# Side-chain swaps in a nanobody against a GIY-YIG domain protein

The target is a bacterial GIY-YIG domain-containing protein.

Target sequence: MSWCLYLLECSDGSYYAGITNDLENRINAHNNGTGAKYTRGRSPVKLIAQQAFENRSEASKAESQIKKLPKNLKPGFFA

Starting nanobody, numbered sequentially along the chain: QLQLVESGGGLVQAGGSLRLSCTASGSANIMGWFRQGPGKEREFVAVINLSDGSAYYVDSVKGRFTISRDNAKNTLYLQMNSLKSEDTAVYYCAANTGPGGLLYEYWGKGTRVTVSS

A model of the two together, with the target as the first chain:
């Protein structure tokens, strides 16, 4: 399974970015409240974009970078 | 249909500079630069929001690359200074013209930048 960066839109309209090697399970975890502190109480979440990376290290660098972008520019991070 | 044409790529020694251009056939809301190095996935380099001029960069190019636009010419620029061998890639211009989504809809064919050590 390849590592990917993903971007979610939360129920309050905010965005959440993360990385995973199992996107389906990660989205399910977000929607059932076990995914992340930020997404608790902001379900359901909707996948906006994803991008594969060679390994966890590269995905993690991308995660750090997208978190520095303002909300309206985060989708444009994805290829 | 928006067309994007990149130019300005070439061979340059490490520490050198190049300026890439991307001419768009019409207006866009968001424009950016991506690159794909040998054996790598295409990755984000820089983005500019054309409504307010705000720009953002990947950390590896911050301080060395500057994204800018000439609105009268519908041309996006990427000034690349202090080039390193790891900047070797095909550079792609991308644009989004749609209202709700900010995913890039239009892509150029790319321009190759090779940085020799």

Every structure described here, and every gain or loss in affinity, is a computational estimate rather than a measurement.

## 1. Variant L103Y

The swap L103Y is expected to hurt binding. In the starting nanobody, Leu103 rests against target Pro75, a nonpolar pairing of an aliphatic side chain with the proline ring. The tyrosine variant has no reliably modelled binding pose, so its contacts are unknown, although a long, rigid ring may fit poorly here. The starting design remains the current lead.

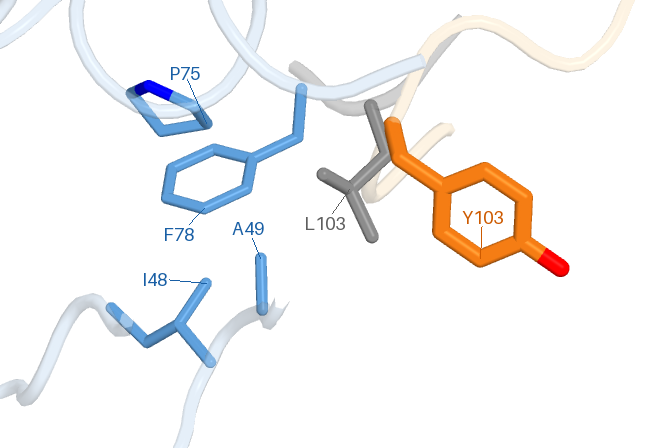
L103Y laid onto the earlier design's pose, with the old side chain in gray, the new one in orange, and target Ile48, Ala49, Pro75 and Phe78 in blue. Only one of the repeated predictions is pictured each time, with dashes for its possible hydrogen bonds; the discussion ignores those that don't recur across predictions.

## 2. Variant L103W

With L103W, predicted affinity is lower than that of the starting design. Tryptophan offers more nonpolar surface than the leucine that meets target Pro75, but the variant cannot be placed on the target with confidence. Together with the tyrosine result, this suggests that position 103 has little use for a large aromatic group. The swap is dropped.

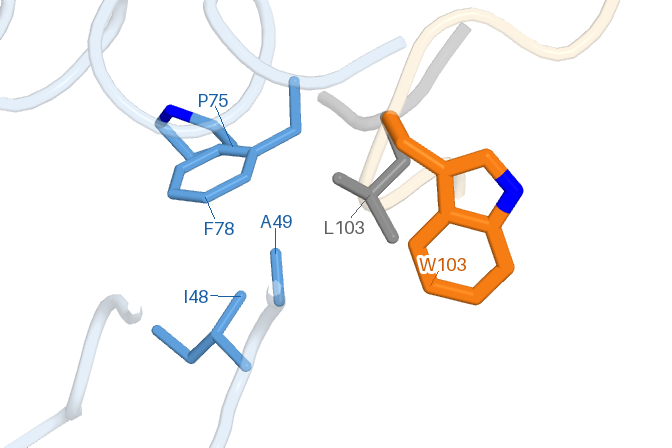
L103W overlaid on the earlier pose, near target Ile48, Ala49, Pro75 and Phe78.

## 3. Variant L102D

L102D is predicted to be damaging. Like its neighbor, nanobody Leu102 lies against target Pro75. No dependable pose emerges for the aspartate variant, but one plausible cost is that a carboxylate beside a proline ring would shed water without gaining a polar partner. Leucine stays.

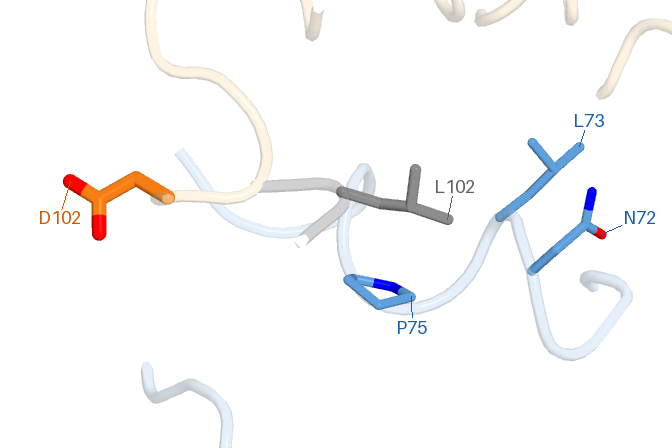
L102D overlaid on the earlier pose, beside target Asn72, Leu73 and Pro75.

## 4. Variant Y56V

Predicted affinity decreases with Y56V. The ring of nanobody Tyr56 spreads over a hydrophobic patch formed by target Leu69, Pro70 and Leu73. Valine is also hydrophobic, but it is shorter and branches at the beta carbon, next to the backbone. Its pose is uncertain, and this variant alone cannot separate the effect of size from that of shape. The current lead is unchanged.

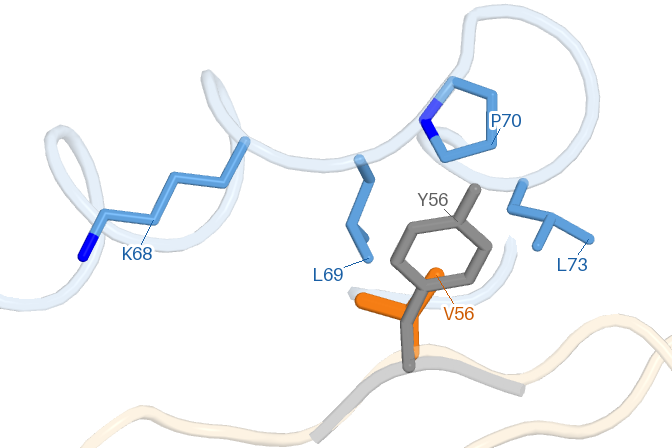
Y56V laid onto the earlier pose, with target Lys68, Leu69, Pro70 and Leu73.

## 5. Variant Y104W

Y104W lowers predicted affinity and is set aside. Nanobody Tyr104 sits against target Gly76, where the absence of a side chain lets a ring approach the main chain closely. The wider indole of tryptophan may suit that surface less well, although the modelled complex is too uncertain to show how.

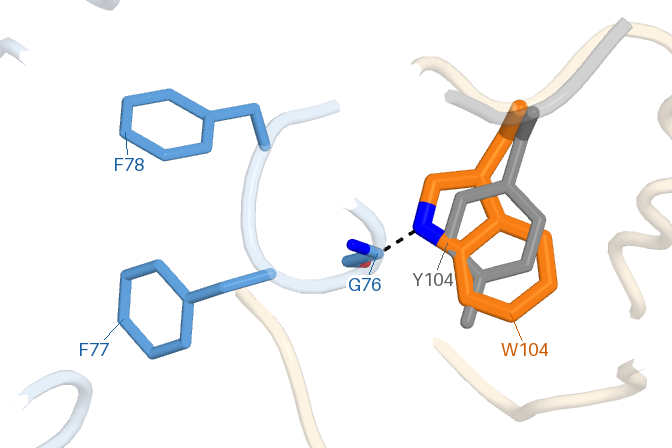
Y104W with target Gly76, Phe77 and Phe78.

## 6. Variant G101F/L103P

The double swap G101F/L103P is expected to help binding, and this variant becomes the current lead. Nanobody Gly101 has no consistent contact with the target, whereas Phe101 grazes target Pro75. Position 103 gives up its packing against Pro75, and the new proline only brushes target Ile48. Elsewhere, nanobody Asn49 comes to rest against target Leu73.

The light contacts at the swapped positions explain little by themselves. Removing a glycine and adding a proline both restrict backbone motion, so the loop may be better held in a shape suited to binding. Because the swaps arrive together, neither can take the credit alone.

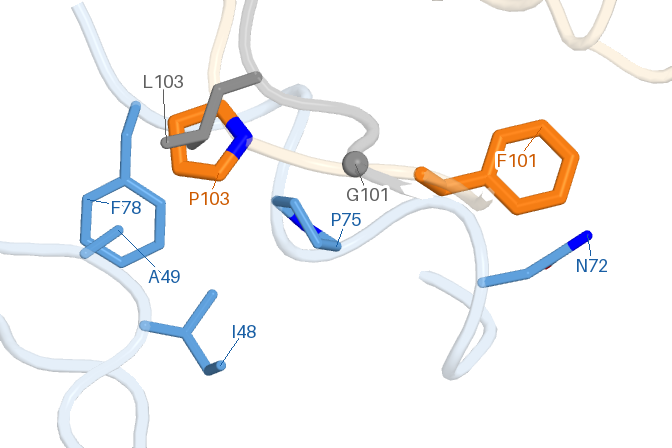
G101F/L103P among target Ile48, Ala49, Asn72, Pro75 and Phe78.

## 7. Variant Y104G

When Y104G is made in the new lead, predicted affinity falls sharply. In this lead, Tyr104 both lies against target Gly76 and forms a hydrogen bond to its backbone. Glycine removes the whole side chain and makes the loop more flexible, and either change could explain why no convincing pose is found. Tyr104 is retained.

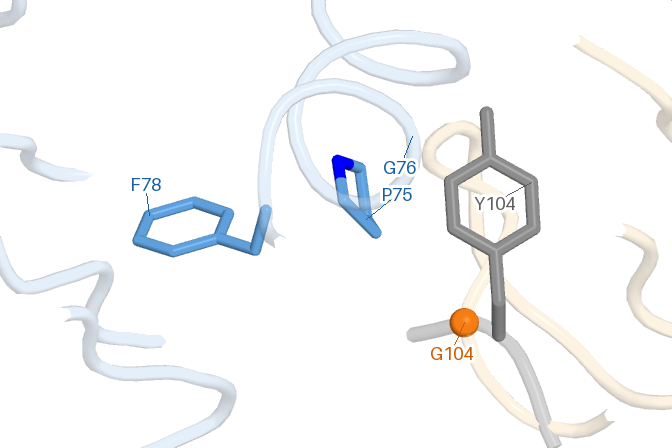
Y104G overlaid on the earlier pose, next to target Pro75, Gly76 and Phe78.

## 8. Variant Y56V with Phe101 and Pro103

In the G101F/L103P background, Y56V is predicted to be highly damaging. Nanobody Tyr56 still covers target Leu69, Pro70 and Leu73 in the current lead, and valine again leaves the binding mode unresolved. The altered loop does not rescue this swap, which is discarded.

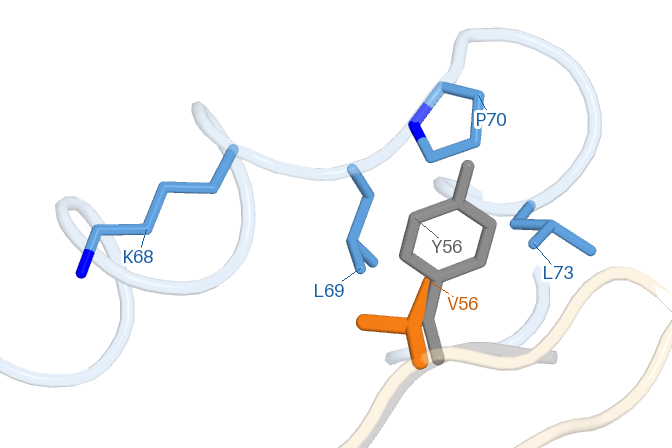
Y56V beside target Lys68, Leu69, Pro70 and Leu73.

## 9. Variant I30Y/Y56V

Predicted affinity is much lower for I30Y/Y56V than for the current lead. Nanobody Ile30 and Tyr56 both contact target Leu73, so the pair alters the packing around a shared partner, and no trustworthy pose results. Since Y56V alone already carries a large predicted penalty, the result says little about tyrosine at position 30. Neither swap is kept.

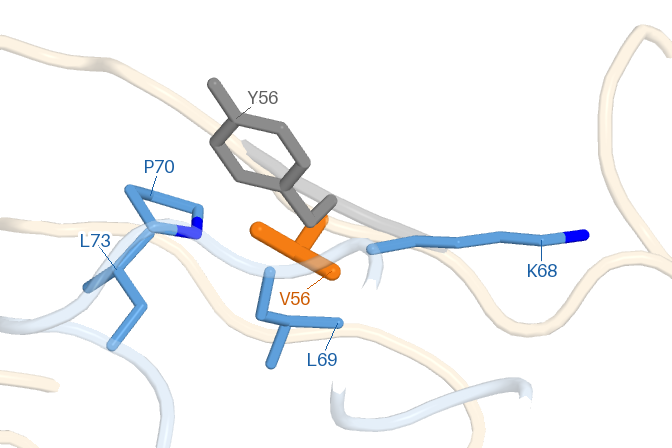
The Y56V swap of this variant laid onto the earlier pose, with target Lys68, Leu69, Pro70 and Leu73.

## 10. Variant Y56W

Y56W is expected to hurt binding. Trp56 keeps the contacts that tyrosine makes with target Leu69 and Pro70, but it meets target Lys68 in place of Leu73. Trading a hydrophobic leucine for a flexible, charged lysine may be a poor exchange, and the extra aromatic surface brings no net benefit. The current lead stands.

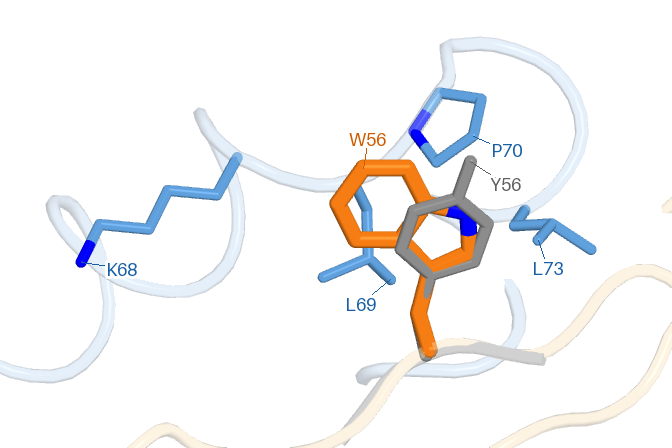
Y56W with target Lys68, Leu69, Pro70 and Leu73.

## 11. Variant I30V

With I30V, predicted affinity decreases steeply, so the swap is not adopted. Nanobody Ile30 reaches target Leu73, and valine has the same beta branch with one carbon fewer. Reach may therefore matter at this position, but without a reliable pose the contacts cannot explain so large an effect from so small a change.

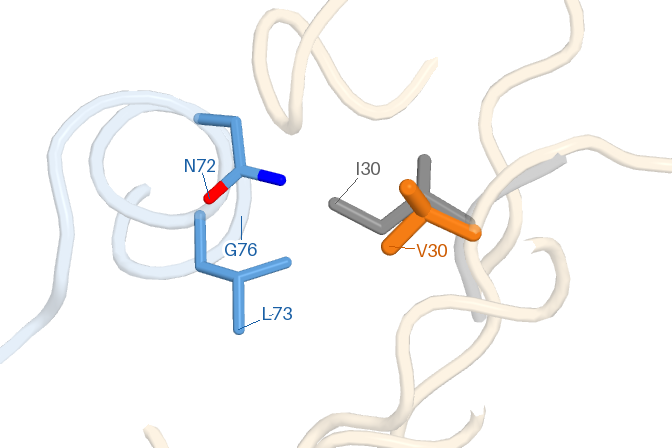
I30V overlaid on the earlier pose, near target Asn72, Leu73 and Gly76.

## 12. Variant Y56T

Y56T is predicted to be severely damaging. Threonine replaces the ring lying over target Leu69, Pro70 and Leu73 with a short, partly polar side chain, and the complex is no longer modelled with confidence. Threonine and valine are both beta-branched, so their shared shape may contribute to their similar outcomes. The current lead is kept.

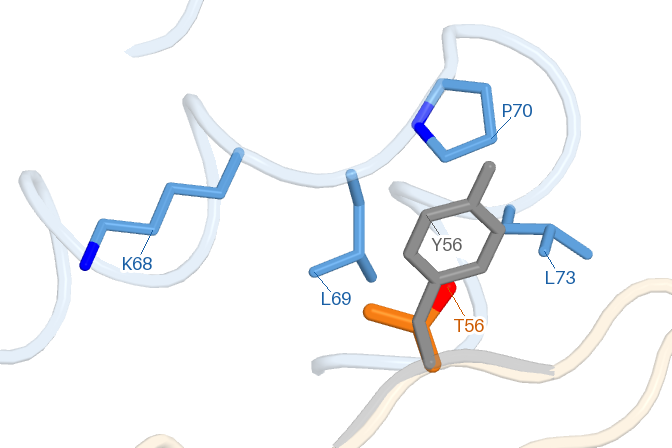
Y56T laid onto the earlier pose, beside target Lys68, Leu69, Pro70 and Leu73.

## 13. Variant Y56A

Predicted affinity rises with Y56A, which joins G101F/L103P in the current lead. Ala56 keeps contact with target Leu69 but gives up Pro70 and Leu73, and nanobody Asn49 also leaves Leu73. In return, nanobody Phe44 meets target Leu69, nanobody Ser54 forms a hydrogen bond with target Asn72, and nanobody Phe101 settles more fully onto target Pro75.

A large side chain is thus not required at position 56. A reasonable inference is that a methyl group lets the two proteins reseat and improve their fit elsewhere, while the beta branches of valine and threonine obstruct that adjustment. Poor results with two small residues need not rule out a smaller one.

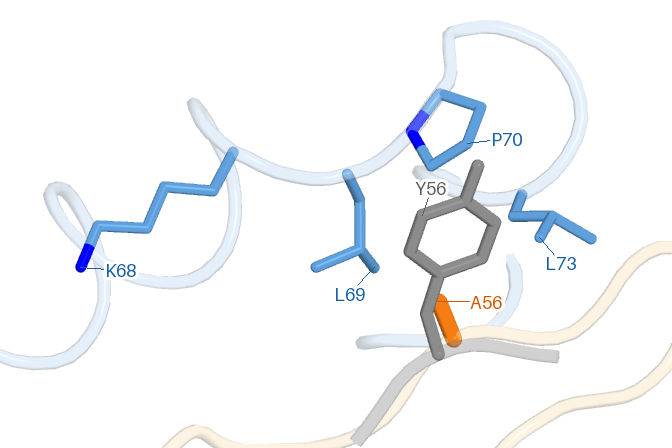
Y56A with target Lys68, Leu69, Pro70 and Leu73.

## 14. Variant V47I

V47I is expected to hurt binding considerably. Nanobody Val47 contacts target Leu73, and isoleucine keeps that contact while extending to target Gly76. However, nanobody Phe44 loses its own contact with Gly76. The added carbon may displace a more useful aromatic neighbor, so that a local gain becomes a loss for the whole interface. Val47 stays.

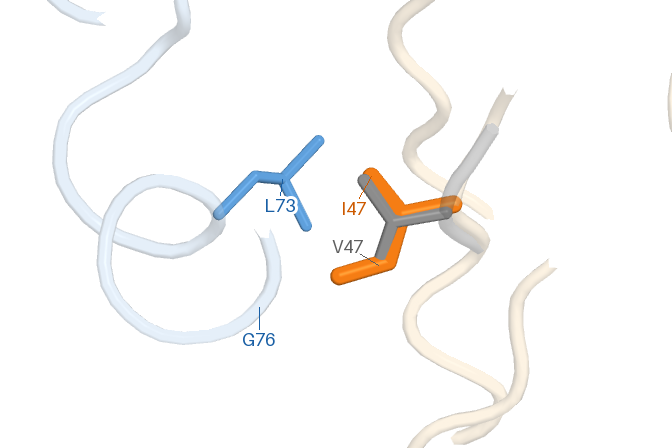
V47I next to target Leu73 and Gly76.

## 15. Variant S54W/A56L

For S54W/A56L, predicted affinity falls far below that of the current lead. The pair enlarges two small nanobody residues: Ser54, which hydrogen-bonds to target Asn72, and Ala56, which touches target Leu69. Crowding is a plausible cause, but the pose is uncertain and the blame cannot be divided between the swaps. Both are dropped.

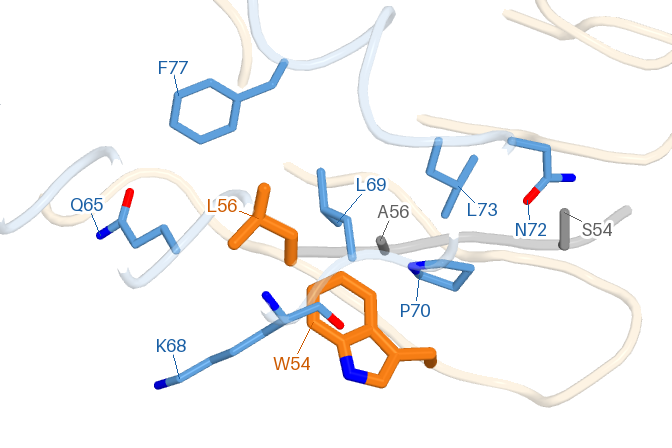
S54W/A56L among target Gln65, Lys68, Leu69, Pro70, Asn72, Leu73 and Phe77.

## 16. Variant F101Y/Y104N

F101Y/Y104N is predicted to be strongly damaging and is not carried forward. The first swap adds a hydroxyl to the ring resting on target Pro75. The second puts a short amide in place of the tyrosine that covers target Gly76 and bonds to its backbone. No reliable pose is obtained. Losing Tyr104 is a credible cause, given Y104G, but F101Y may also contribute.

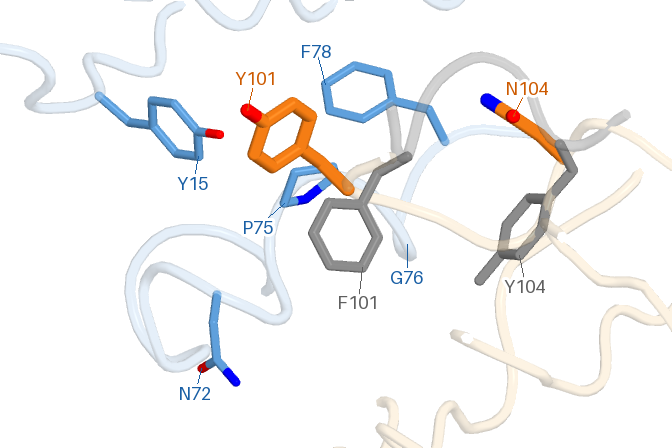
F101Y/Y104N overlaid on the earlier pose, with target Tyr15, Asn72, Pro75, Gly76 and Phe78.

## 17. Variant I30L

I30L is predicted to be advantageous and enters the current lead. In the Ala56 background, nanobody Ile30 only skims target Asn72. Leu30 instead makes light contact with target Leu73 and Gly76, while the hydrogen bond from nanobody Ser54 to Asn72 disappears. Leucine keeps the volume of isoleucine but branches farther from the backbone, which may direct its tip toward a less polar surface. These faint contacts do not fully explain the gain.

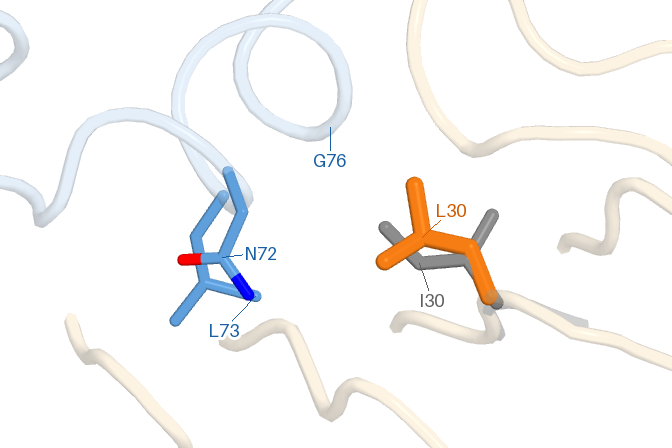
I30L beside target Asn72, Leu73 and Gly76.

## The resulting design and the target's preferences

The best design overall is I30L/Y56A/G101F/L103P. Its predicted affinity is much higher than that of the starting nanobody, and its interface is modelled with moderate confidence.

Final sequence: QLQLVESGGGLVQAGGSLRLSCTASGSANLMGWFRQGPGKEREFVAVINLSDGSAAYVDSVKGRFTISRDNAKNTLYLQMNSLKSEDTAVYYCAANTGPGFLPYEYWGKGTRVTVSS

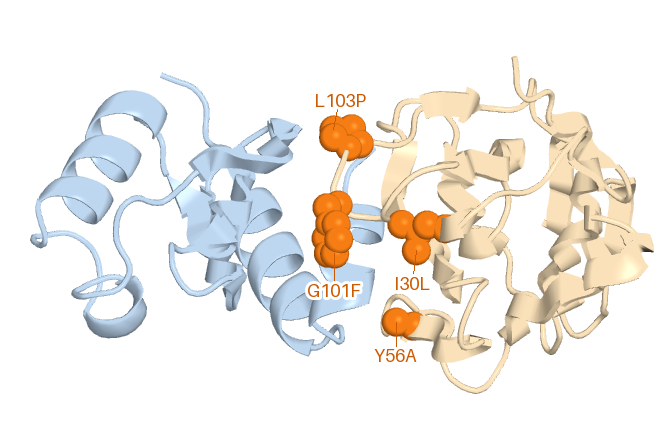
The whole final complex, with the target in pale blue, the nanobody in pale orange, and the side chains changed by I30L/Y56A/G101F/L103P as orange spheres.

The predictions favor a largely nonpolar face set against the target's C-terminal helices and loops. Aromatic nanobody residues supply much of it: Phe34 meets target Phe77, Phe78 and Ala79; Phe44 meets target Leu69, Gly76 and Phe77; Phe101 covers target Pro75; and Trp107 lies against target Ala79. Tyr104 adds both packing and a hydrogen bond at target Gly76. At the polar edge, nanobody Val58 rests on target Gln65, while Asp59 hydrogen-bonds to Gln65 and forms a salt bridge with target Lys68. Positions 34, 44, 58, 59 and 107 are never varied, so their roles rest on modelled contacts alone.

Around this core, the predictions favor leucine at 30, valine at 47 and alanine at 56, with a loop that pairs Phe101 with Pro103 and retains Leu102 and Tyr104. They disfavor shortening residue 30 to valine, enlarging residue 47 to isoleucine, and placing valine, threonine or tryptophan at 56. They also argue against added bulk at 54 and 56 together, aspartate at 102, large aromatics at 103, and every tested replacement of Tyr104. On this surface, predicted affinity appears to depend more on the shape of each hydrophobic side chain than on added bulk.